# Side-chain swaps in a minibinder for a putative restriction endonuclease domain

The target is a putative restriction endonuclease domain-containing protein from a Hyphomonadaceae bacterium.

Target sequence: MPAMDAALAPEPISLPPAPRLYTADDIFFFLEAGLLDPEAKFELMDGEIVPMSPKGRHHEALREEFMSWLRQPWASVFNLTIEHTLRLDDGTLLEPDFLLYDHARRIADAPLTGVDIKLAIEVADTSWGYDTKAKAAKYAAFGIQEYWAVHAVRRIARVHRGPAASGWAETTNFKRGDTLTPLCAREATWRL

Starting minibinder: MKKKKESKKEEYKKLLKEALEYHAERTEIYYKNLDYDEEDKKDAEKYIKLNKEAIKKFKEFLDK

Here is the predicted structure of the unmutated complex.
């Protein structure tokens, strides 16, 4: 079942029954109780703990490119977070590499909503399938205004626009050498 | 009281290990059965392998 991908799925007959599904509150409890390694990277997706692998050299290099680009003057009218733990629903905690969000919003005052987030960027590698399917669907349902999945090795990107509970209204693929521009800043260009 | 807390902690460890094992199985089945082009398939094969390695480290942490 992946319930999120209803058009796909035969439920595989061989899958065992799902074990206990966890909430975000369960995760924080386990961290405080010493049952989850605070140094380990993981996300929570629909109640499942999703461990993350160490990042490779190309992944880190692309993150540095985006760090530089997102700190240019065009972005100064927005707020930026890096690896922020975003609670999308009771069973989903994701950690997008970059969030560019409404300048008027302060995280200390209240959690970000989807409409606050003008651009989310995930730098992908082996996780491309996860970043462009399960994560993309969750970001759309949350209401993130624009989502970029960018592959650090292959230098391809998928840009998602028009968020809704049912998914993204528009998805566009880009390849090496293409120029990307976010909706929130027409003058901002990034070369893939 | 102390014994009860230790028993509850061991129960949580067992449940977490079961959840992680399920996630590894579901991940492998899901990603092996998607209809990918060859480059996406190579990514998925590496992802499955790395996911299993990460799960092993989580389980080893629980056994400390």
């Amino acid at each position: 079942m992946p319930a999120m991908d209803a058009a796909l799925a035969p439920e595989p007959i061989s899958l065992p029954p799902a074990p206990r599904l966890y909430t975000a509150d369960d995760i924080f409890f386990f961290l405080e109780a010493g049952l989850l390694d605070p140094e380990a990277k993981f996300e929570l997706m629909d109640g499942e703990i999703v461990p993350m692998s160490p990042k490779g050299r190309h992944h880190e290099a692309l993150r540095e490119e985006f760090m530089s680009w997102l700190r240019q003057p065009w972005a100064s009218v927005f707020n930026l977070t890096i690896e922020h733990t975003l609670r999308l629903d009771d069973g989903t905690l994701l950690e997008p590499d970059f969030l560019l969000y409404d300048h008027a919003r302060r995280i200390a005052d209240a959690p970000l909503t989807g409409v606050d987030i003008k651009l989310a960027i995930e730098v992908a590698d082996t996780s491309w399938g996860y970043d462009t399917k399960a994560k993309a669907a969750k970001y759309a349902a949350f209401g993130i205004q624009e989502y970029w999945a960018v592959h650090a090795v292959r230098r391809i990107a998928r840009v998602h626009r028009g968020p809704a509970a049912s998914g993204w209204a528009e998805t566009t693929n880009f390849k090496r050498g293409d120029t990307l521009t976010p909706l929130c800043a027409r003058e901002a260009t990034w070369r893939l | 009281m102390k014994k009860k807390k230790e028993s509850k902690k061991e129960e949580y460890k067992k449940l977490l290990k079961e959840a992680l094992e399920y996630h590894a199985e579901r991940t492998e089945i899901y990603y092996k059965n998607l209809d990918y082009d060859e480059e996406d398939k190579k990514d998925a094969e590496k992802y499955i392998k790395l996911n299993k390695e990460a799960i092993k480290k989580f389980k080893e942490f629980l056994d400390k």

Every structure and binding outcome described here is a computational prediction, not a measurement.

1. What is E18D+L62M likely to do to binding, given that the binder's Glu18 grazes the target's Pro19 and its Leu62, late in the second helix, rests against the target's Leu35? Likely diminish it relative to the starting design, which remains the parent sequence. Asp18 makes no lasting contact and Met62 only brushes Leu35. Flexible methionine may fit this hydrophobic spot less snugly than leucine, though either swap could be responsible.

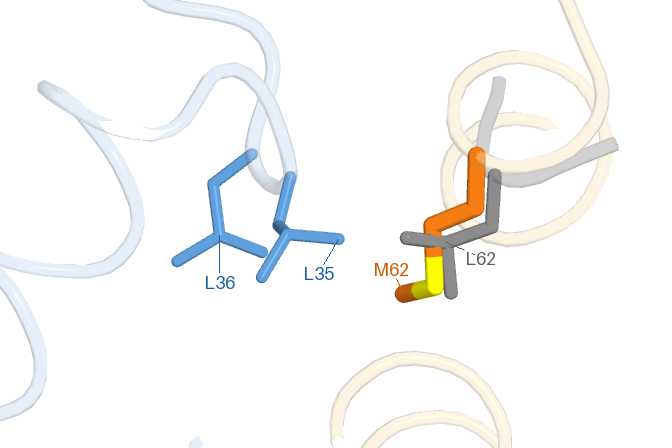
L62M beside the target's Leu35 and Leu36, with the old side chain in gray, the new one in orange and target residues in blue. Here and below, any dashes link polar atoms that lie close in one sampled model; only those that persist from model to model count as bonds in the text.

2. Is the interaction likely to be reinforced by D37N+N51E+F61L, where the binder's Asp37 skims the target's Arg154, Asn51 skims its Pro51 and Ser53, and Phe61 covers its Leu35, Leu36 and Asp37? No, it is likely left as is, and the parent sequence stays. Asn37 remains peripheral, Glu51 settles against the target's Pro51, and Leu61 shifts to its Ala40. New contacts may roughly offset the lost ones.

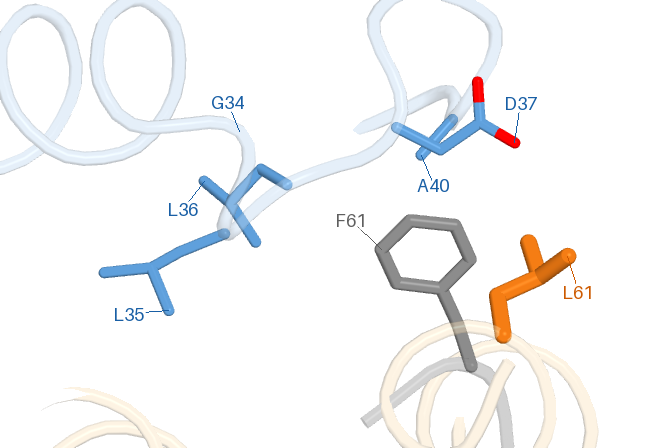
F61L with the target's Leu35, Leu36, Asp37 and Ala40.

3. Is L16V+F58V an upgrade, when the binder's Leu16 meets the target's Tyr22 and Phe30, and Phe58 nestles among its Leu36, Ala40, Phe42 and Pro51? No, it is a predicted downgrade and is dropped. Val16 keeps only Phe30, and Val58 only Phe42. Valine is probably too short to fill these hydrophobic spaces, although the two effects cannot be separated.

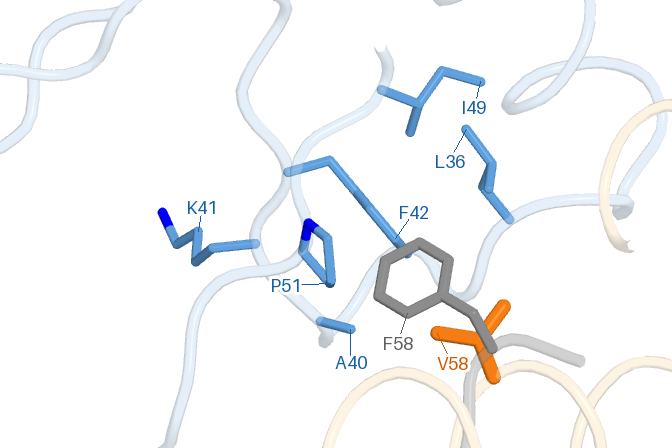
F58V among the target's Leu36, Ala40, Phe42 and Pro51.

4. The binder's Tyr31 lies against the target's Gly129 and Tyr130, hydrogen-bonding to the latter's backbone, while Tyr36 grazes the target's Lys133 and Lys46 touches its Thr126. Is Y31R+Y36H+K46R affinity-enhancing, affinity-reducing or affinity-neutral? Strongly affinity-reducing in the prediction, so it is discarded. Arg46 still reaches Thr126, but His36 drifts away, and Arg31 loses the hydrogen bond and most of the packing. A flexible, charged chain may be a poor substitute for tyrosine's flat ring and hydroxyl.

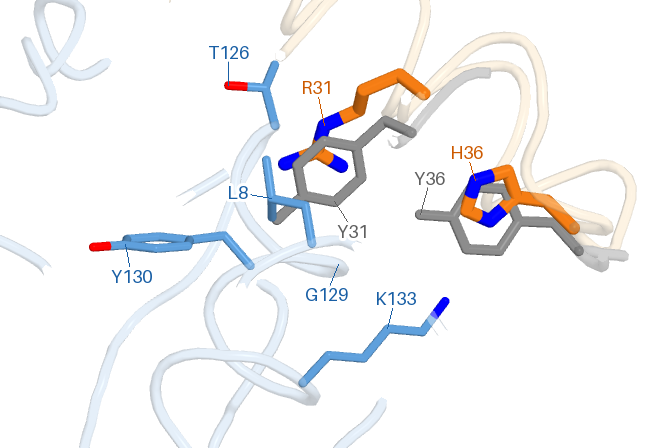
Y31R+Y36H near the target's Gly129, Tyr130 and Lys133.

5. Could E25D+Y31K+F58L cost the binder some grip, with Glu25 just reaching the target's Pro16, Tyr31 bonded to its Tyr130 backbone and Phe58 seated by its Phe42? Yes, the predicted grip loosens greatly, and the variant is dropped. It cannot be placed reliably on the target, so its contacts are unknown. Removing aromatic rings from both helices is a plausible cause.

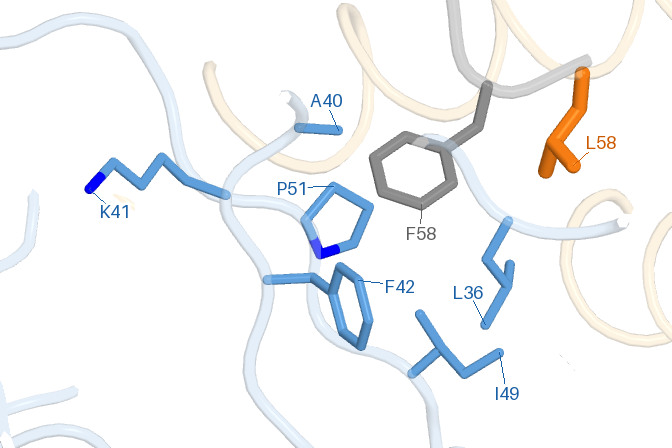
F58L, with the variant laid onto the earlier design's pose, near the target's Leu36, Phe42 and Pro51.

6. What is L20M+Y47T+F61V likely to do to binding, given that the binder's Leu20 touches the target's Ile49, Tyr47 its Thr126 and Ser127, and Phe61 its Leu35 to Asp37 loop? Likely diminish it sharply, so the parent sequence stands. No trustworthy binding arrangement emerges. Small, beta-branched threonine and valine cover less surface and suit helices poorly, which may contribute, but no single swap can be blamed.

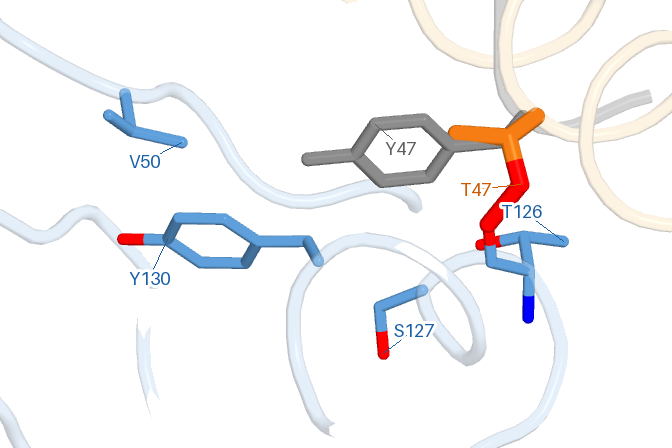
Y47T near the target's Thr126, Ser127 and Tyr130.

7. Is the interaction likely to be reinforced by Y22I+L50N, where the binder's Tyr22 spans the target's Pro16, Ala18 and Pro19, and Leu50 contacts its Ser53 and Thr126? Yes, likely reinforced, and this variant becomes the parent sequence. Ile22 keeps only Pro19, while the binder's Arg26 gains packing and a backbone hydrogen bond with the target's Pro16. Asn50 stays against Ser53 and hydrogen-bonds to Thr126. Removing the ring may make room for Arg26, and an amide may suit those hydroxyl-bearing neighbours better than leucine does.

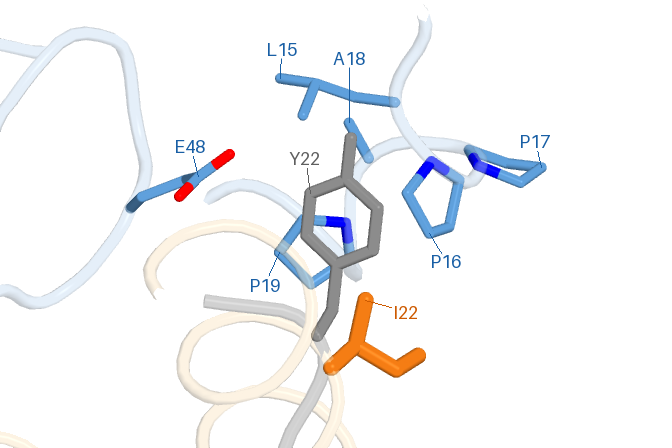
Y22I beside the target's Pro16, Ala18, Pro19 and Glu48.

8. Is R26V+Y30M an upgrade on this new parent sequence, whose Arg26 runs along the target's Leu15 to Pro19 and forms a salt bridge with its Glu48, and whose Tyr30 touches its Ile13? No, it is a large predicted downgrade and is set aside. Val26 retains only Pro16, and Met30 finds no stable partner. Valine has neither arginine's reach nor its charge, which probably explains part of the loss.

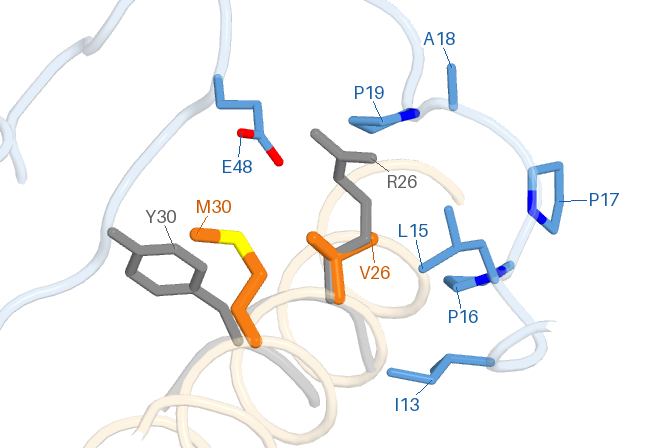
R26V+Y30M with the target's Ile13, Pro16, Pro19 and Glu48.

9. The binder's Ala19 lightly touches the target's Pro19, Arg20 and Tyr22, and its Ile22 leans on that same proline. Is A19M+I22V affinity-enhancing, affinity-reducing or affinity-neutral? Affinity-reducing, as modelled, so neither swap is kept. Met19 reaches the target's Tyr22 and Ile49, and Val22 holds Pro19, but the binder's Leu15 and Leu20 lose their contacts with the target's Arg20 and Ile49, respectively. Methionine may displace existing packing as it adds its own.

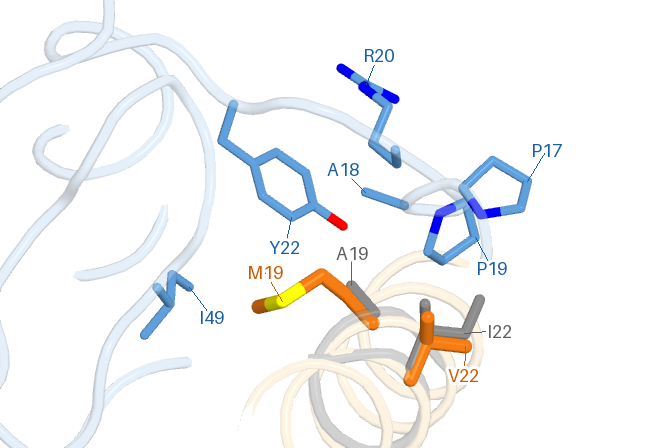
A19M+I22V near the target's Pro19, Arg20, Tyr22 and Ile49.

10. Could A19H+I29A+N51L cost the binder some grip, when Ala19 skims the target's Pro19, Arg20 and Tyr22, Ile29 touches its Leu15 and Pro16, and Asn51 grazes its Pro51? No, the predicted grip tightens, and all three swaps enter the parent sequence. His19 fits among the target's Pro19, Tyr22, Glu48 and Ile49, and hydrogen-bonds to the backbone of Arg20 and Ile49. Ala29 keeps Pro16, and Leu51 sits against Pro51. Unlike methionine, histidine offers polar ring nitrogens to exposed backbone, a plausible advantage, though the credit belongs to the set.

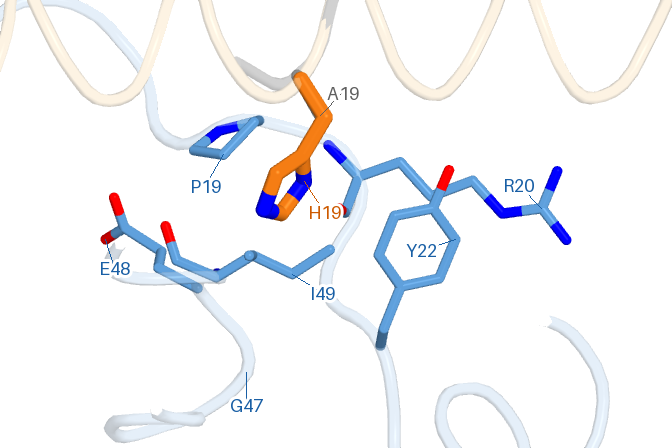
A19H among the target's Pro19, Arg20, Tyr22, Glu48 and Ile49.

11. What is Y12N+N33S+F61Y likely to do to binding, given that the binder's Tyr12 meets the target's Phe29, Phe30 and Leu35, Asn33 its Ile13, and Phe61 its Leu35 to Asp37 loop? Likely diminish it greatly, and the variant is dropped. Its position on the target is too uncertain for contacts to explain the result.

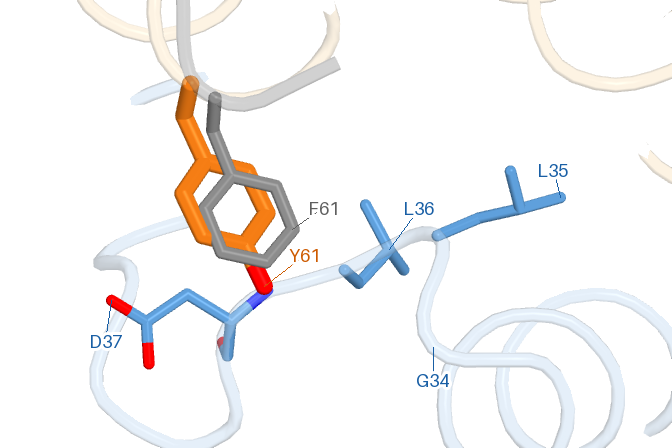
F61Y beside the target's Leu35, Leu36 and Asp37.

12. Is the interaction likely to be reinforced by K4V+Y12N+F61Y, which changes the same two aromatics along with Lys4, a binder residue with no regular target partner? No, it is likely left as is, as is the parent sequence. Val4 stays clear of the target, Asn12 keeps its Phe30 and Leu35, and Tyr61 preserves phenylalanine's contacts. Y12N and F61Y can therefore be tolerated together, and the contacts do not explain the contrast with the previous variant.

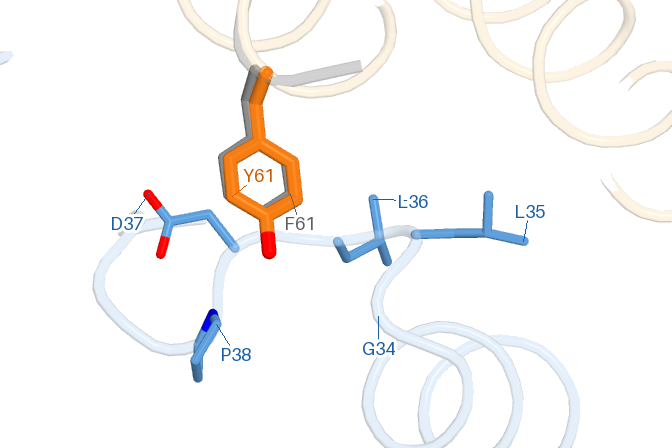
F61Y with the target's Gly34, Leu35, Leu36, Asp37 and Pro38.

13. Is H23T+R26E+L62V an upgrade, when the binder's His23 hydrogen-bonds to the target's Glu48 and touches its Val50, Arg26 pairs with the same glutamate, and Leu62 rests on its Leu35? No, it is a steep predicted downgrade and is not kept. Thr23 loses the hydrogen bond, Val62 only brushes Leu35, and Glu26 puts a negative charge beside Glu48. Turning attraction into repulsion probably compounds the lost packing.

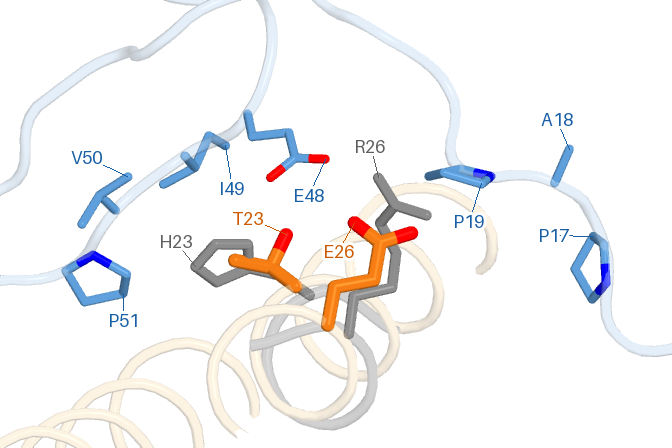
R26E and H23T around the target's Pro19, Glu48, Ile49 and Val50.

14. The binder's Tyr12 lies on the target's Phe29, Phe30 and Leu35, Arg26 engages its Pro16 to Pro19 and Glu48, and Asp43 hydrogen-bonds to its His151 and forms a salt bridge with its Arg154. Is Y12W+R26A+D43S affinity-enhancing, affinity-reducing or affinity-neutral? It is predicted to be heavily affinity-reducing and is discarded. Trp12 extends to the target's Arg20 and Tyr22, but Ala26 loses touch and Ser43 merely skims its Asp125 and Thr126. Broader aromatic contact apparently cannot make up for the missing charge pairs.

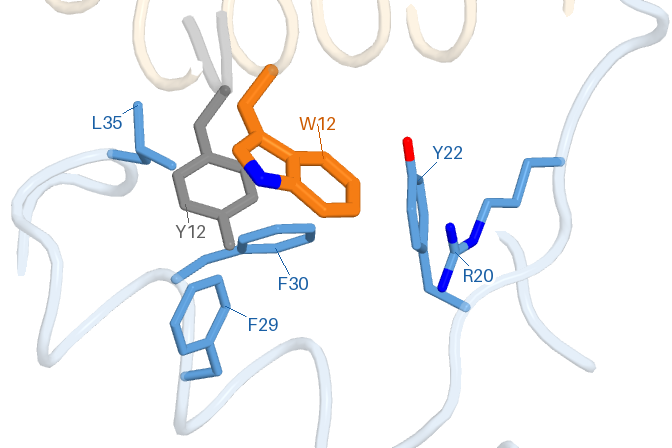
Y12W among the target's Arg20, Tyr22, Phe29, Phe30 and Leu35.

15. Could E25Q+D43E+K46A cost the binder some grip, with Glu25 grazing the target's Pro16, Asp43 holding its His151 and Arg154, and Lys46 touching its Thr126? No, the predicted grip stays as before, and the parent sequence is retained. Gln25 and Ala46 keep their predecessors' contacts, and Glu43 preserves both the hydrogen bond and the salt bridge. At position 43, the carboxylate seems to matter more than chain length.

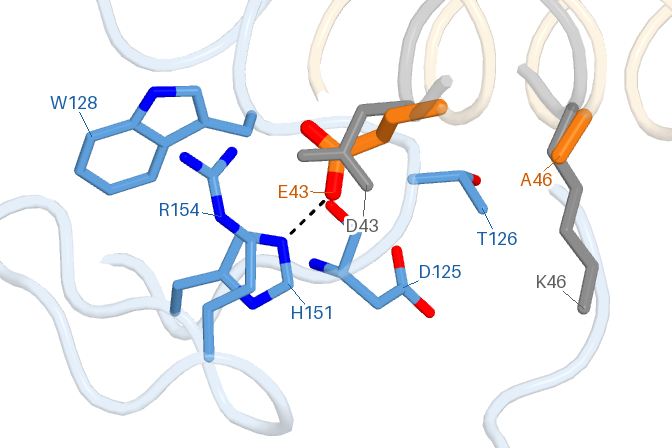
D43E+K46A near the target's Thr126, His151 and Arg154.

16. What is H23Y+E25N+D43H likely to do to binding, given that the binder's His23 bonds to the target's Glu48, Glu25 skims its Pro16, and Asp43 engages its His151 and Arg154? Likely diminish it severely, so the variant is dropped. Tyr23 lies against the target's Glu48, Val50 and Pro51 without the hydrogen bond, and Asn25 loses contact. His43 bonds to the backbone of the target's Asp125 and Thr126, abandoning His151 and Arg154. The new contacts seem poor compensation for the original polar pairings.

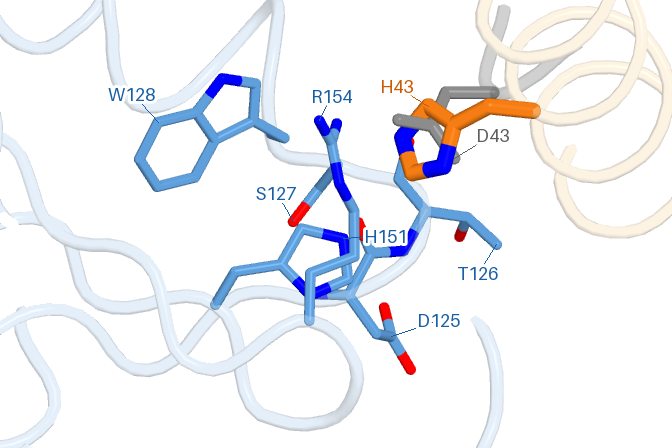
D43H near the target's Asp125, Thr126, His151 and Arg154.

17. Is the interaction likely to be reinforced by K4V+N33S, where the binder's Lys4 has no lasting contact and Asn33 touches the target's Ile13? No, it is likely left as is, and the parent sequence holds. Val4 reaches the target's Phe29, while Ser33 eases away from Ile13. N33S is tolerated here, so variant 11's result may reflect its particular combination, the absence of K4V or uncertainty in the prediction.

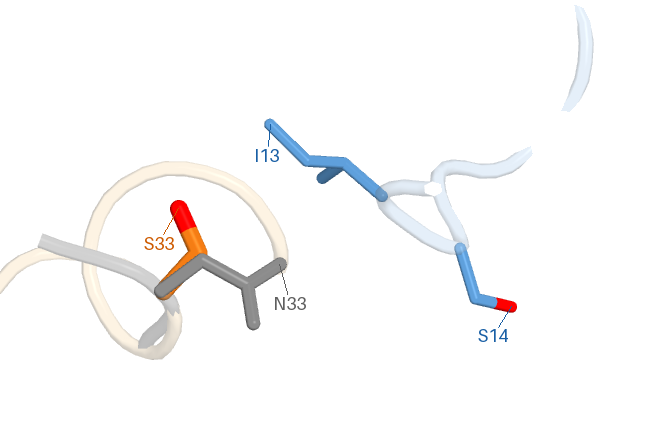
N33S beside the target's Ile13 and Ser14.

The best design overall is variant 10, carrying A19H+Y22I+I29A+L50N+N51L. It is predicted to bind far better than the starting design, with a confidently modelled interface.

Final sequence: MKKKKESKKEEYKKLLKEHLEIHAERTEAYYKNLDYDEEDKKDAEKYIKNLKEAIKKFKEFLDK

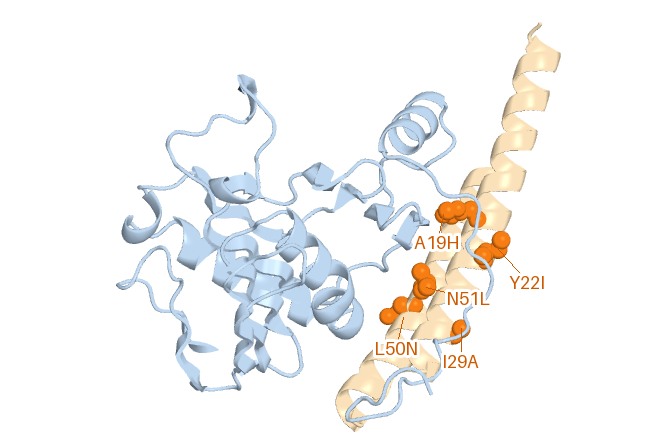
The whole final complex, with the target in pale blue, the binder in pale orange and side chains that differ from the start as orange spheres.

What does this target want from a binder? The predictions favor well-placed polar groups supported by hydrophobic packing, although swaps came in groups and each position's role is inferred. On the binder's first helix, they favor histidine at 19 for the backbone of the target's Arg20 and Ile49, histidine at 23 and arginine at 26 for its Glu48, and tyrosine at 31 for its Tyr130 backbone. Isoleucine at 22 appears to leave Arg26 room along the target's proline-rich loop.

On the second helix, they favor aspartate or glutamate at 43 for the target's His151 and Arg154, and asparagine at 50 near its Ser53 and Thr126. Phenylalanine at 58 and leucines at 16, 51 and 62 suit the hydrophobic surface around the target's Phe30, Leu35, Phe42 and Pro51. Binder positions 4, 12, 25, 33, 46 and 61 accept some changes, depending on the accompanying swaps.

The predictions argue against shrinking the binder's Leu16 or Phe58, replacing Tyr31 with a basic residue, removing the charge at 26 or 43, or placing an acid beside the target's Glu48. They also discourage trading an established hydrogen bond or salt bridge for extra bulk.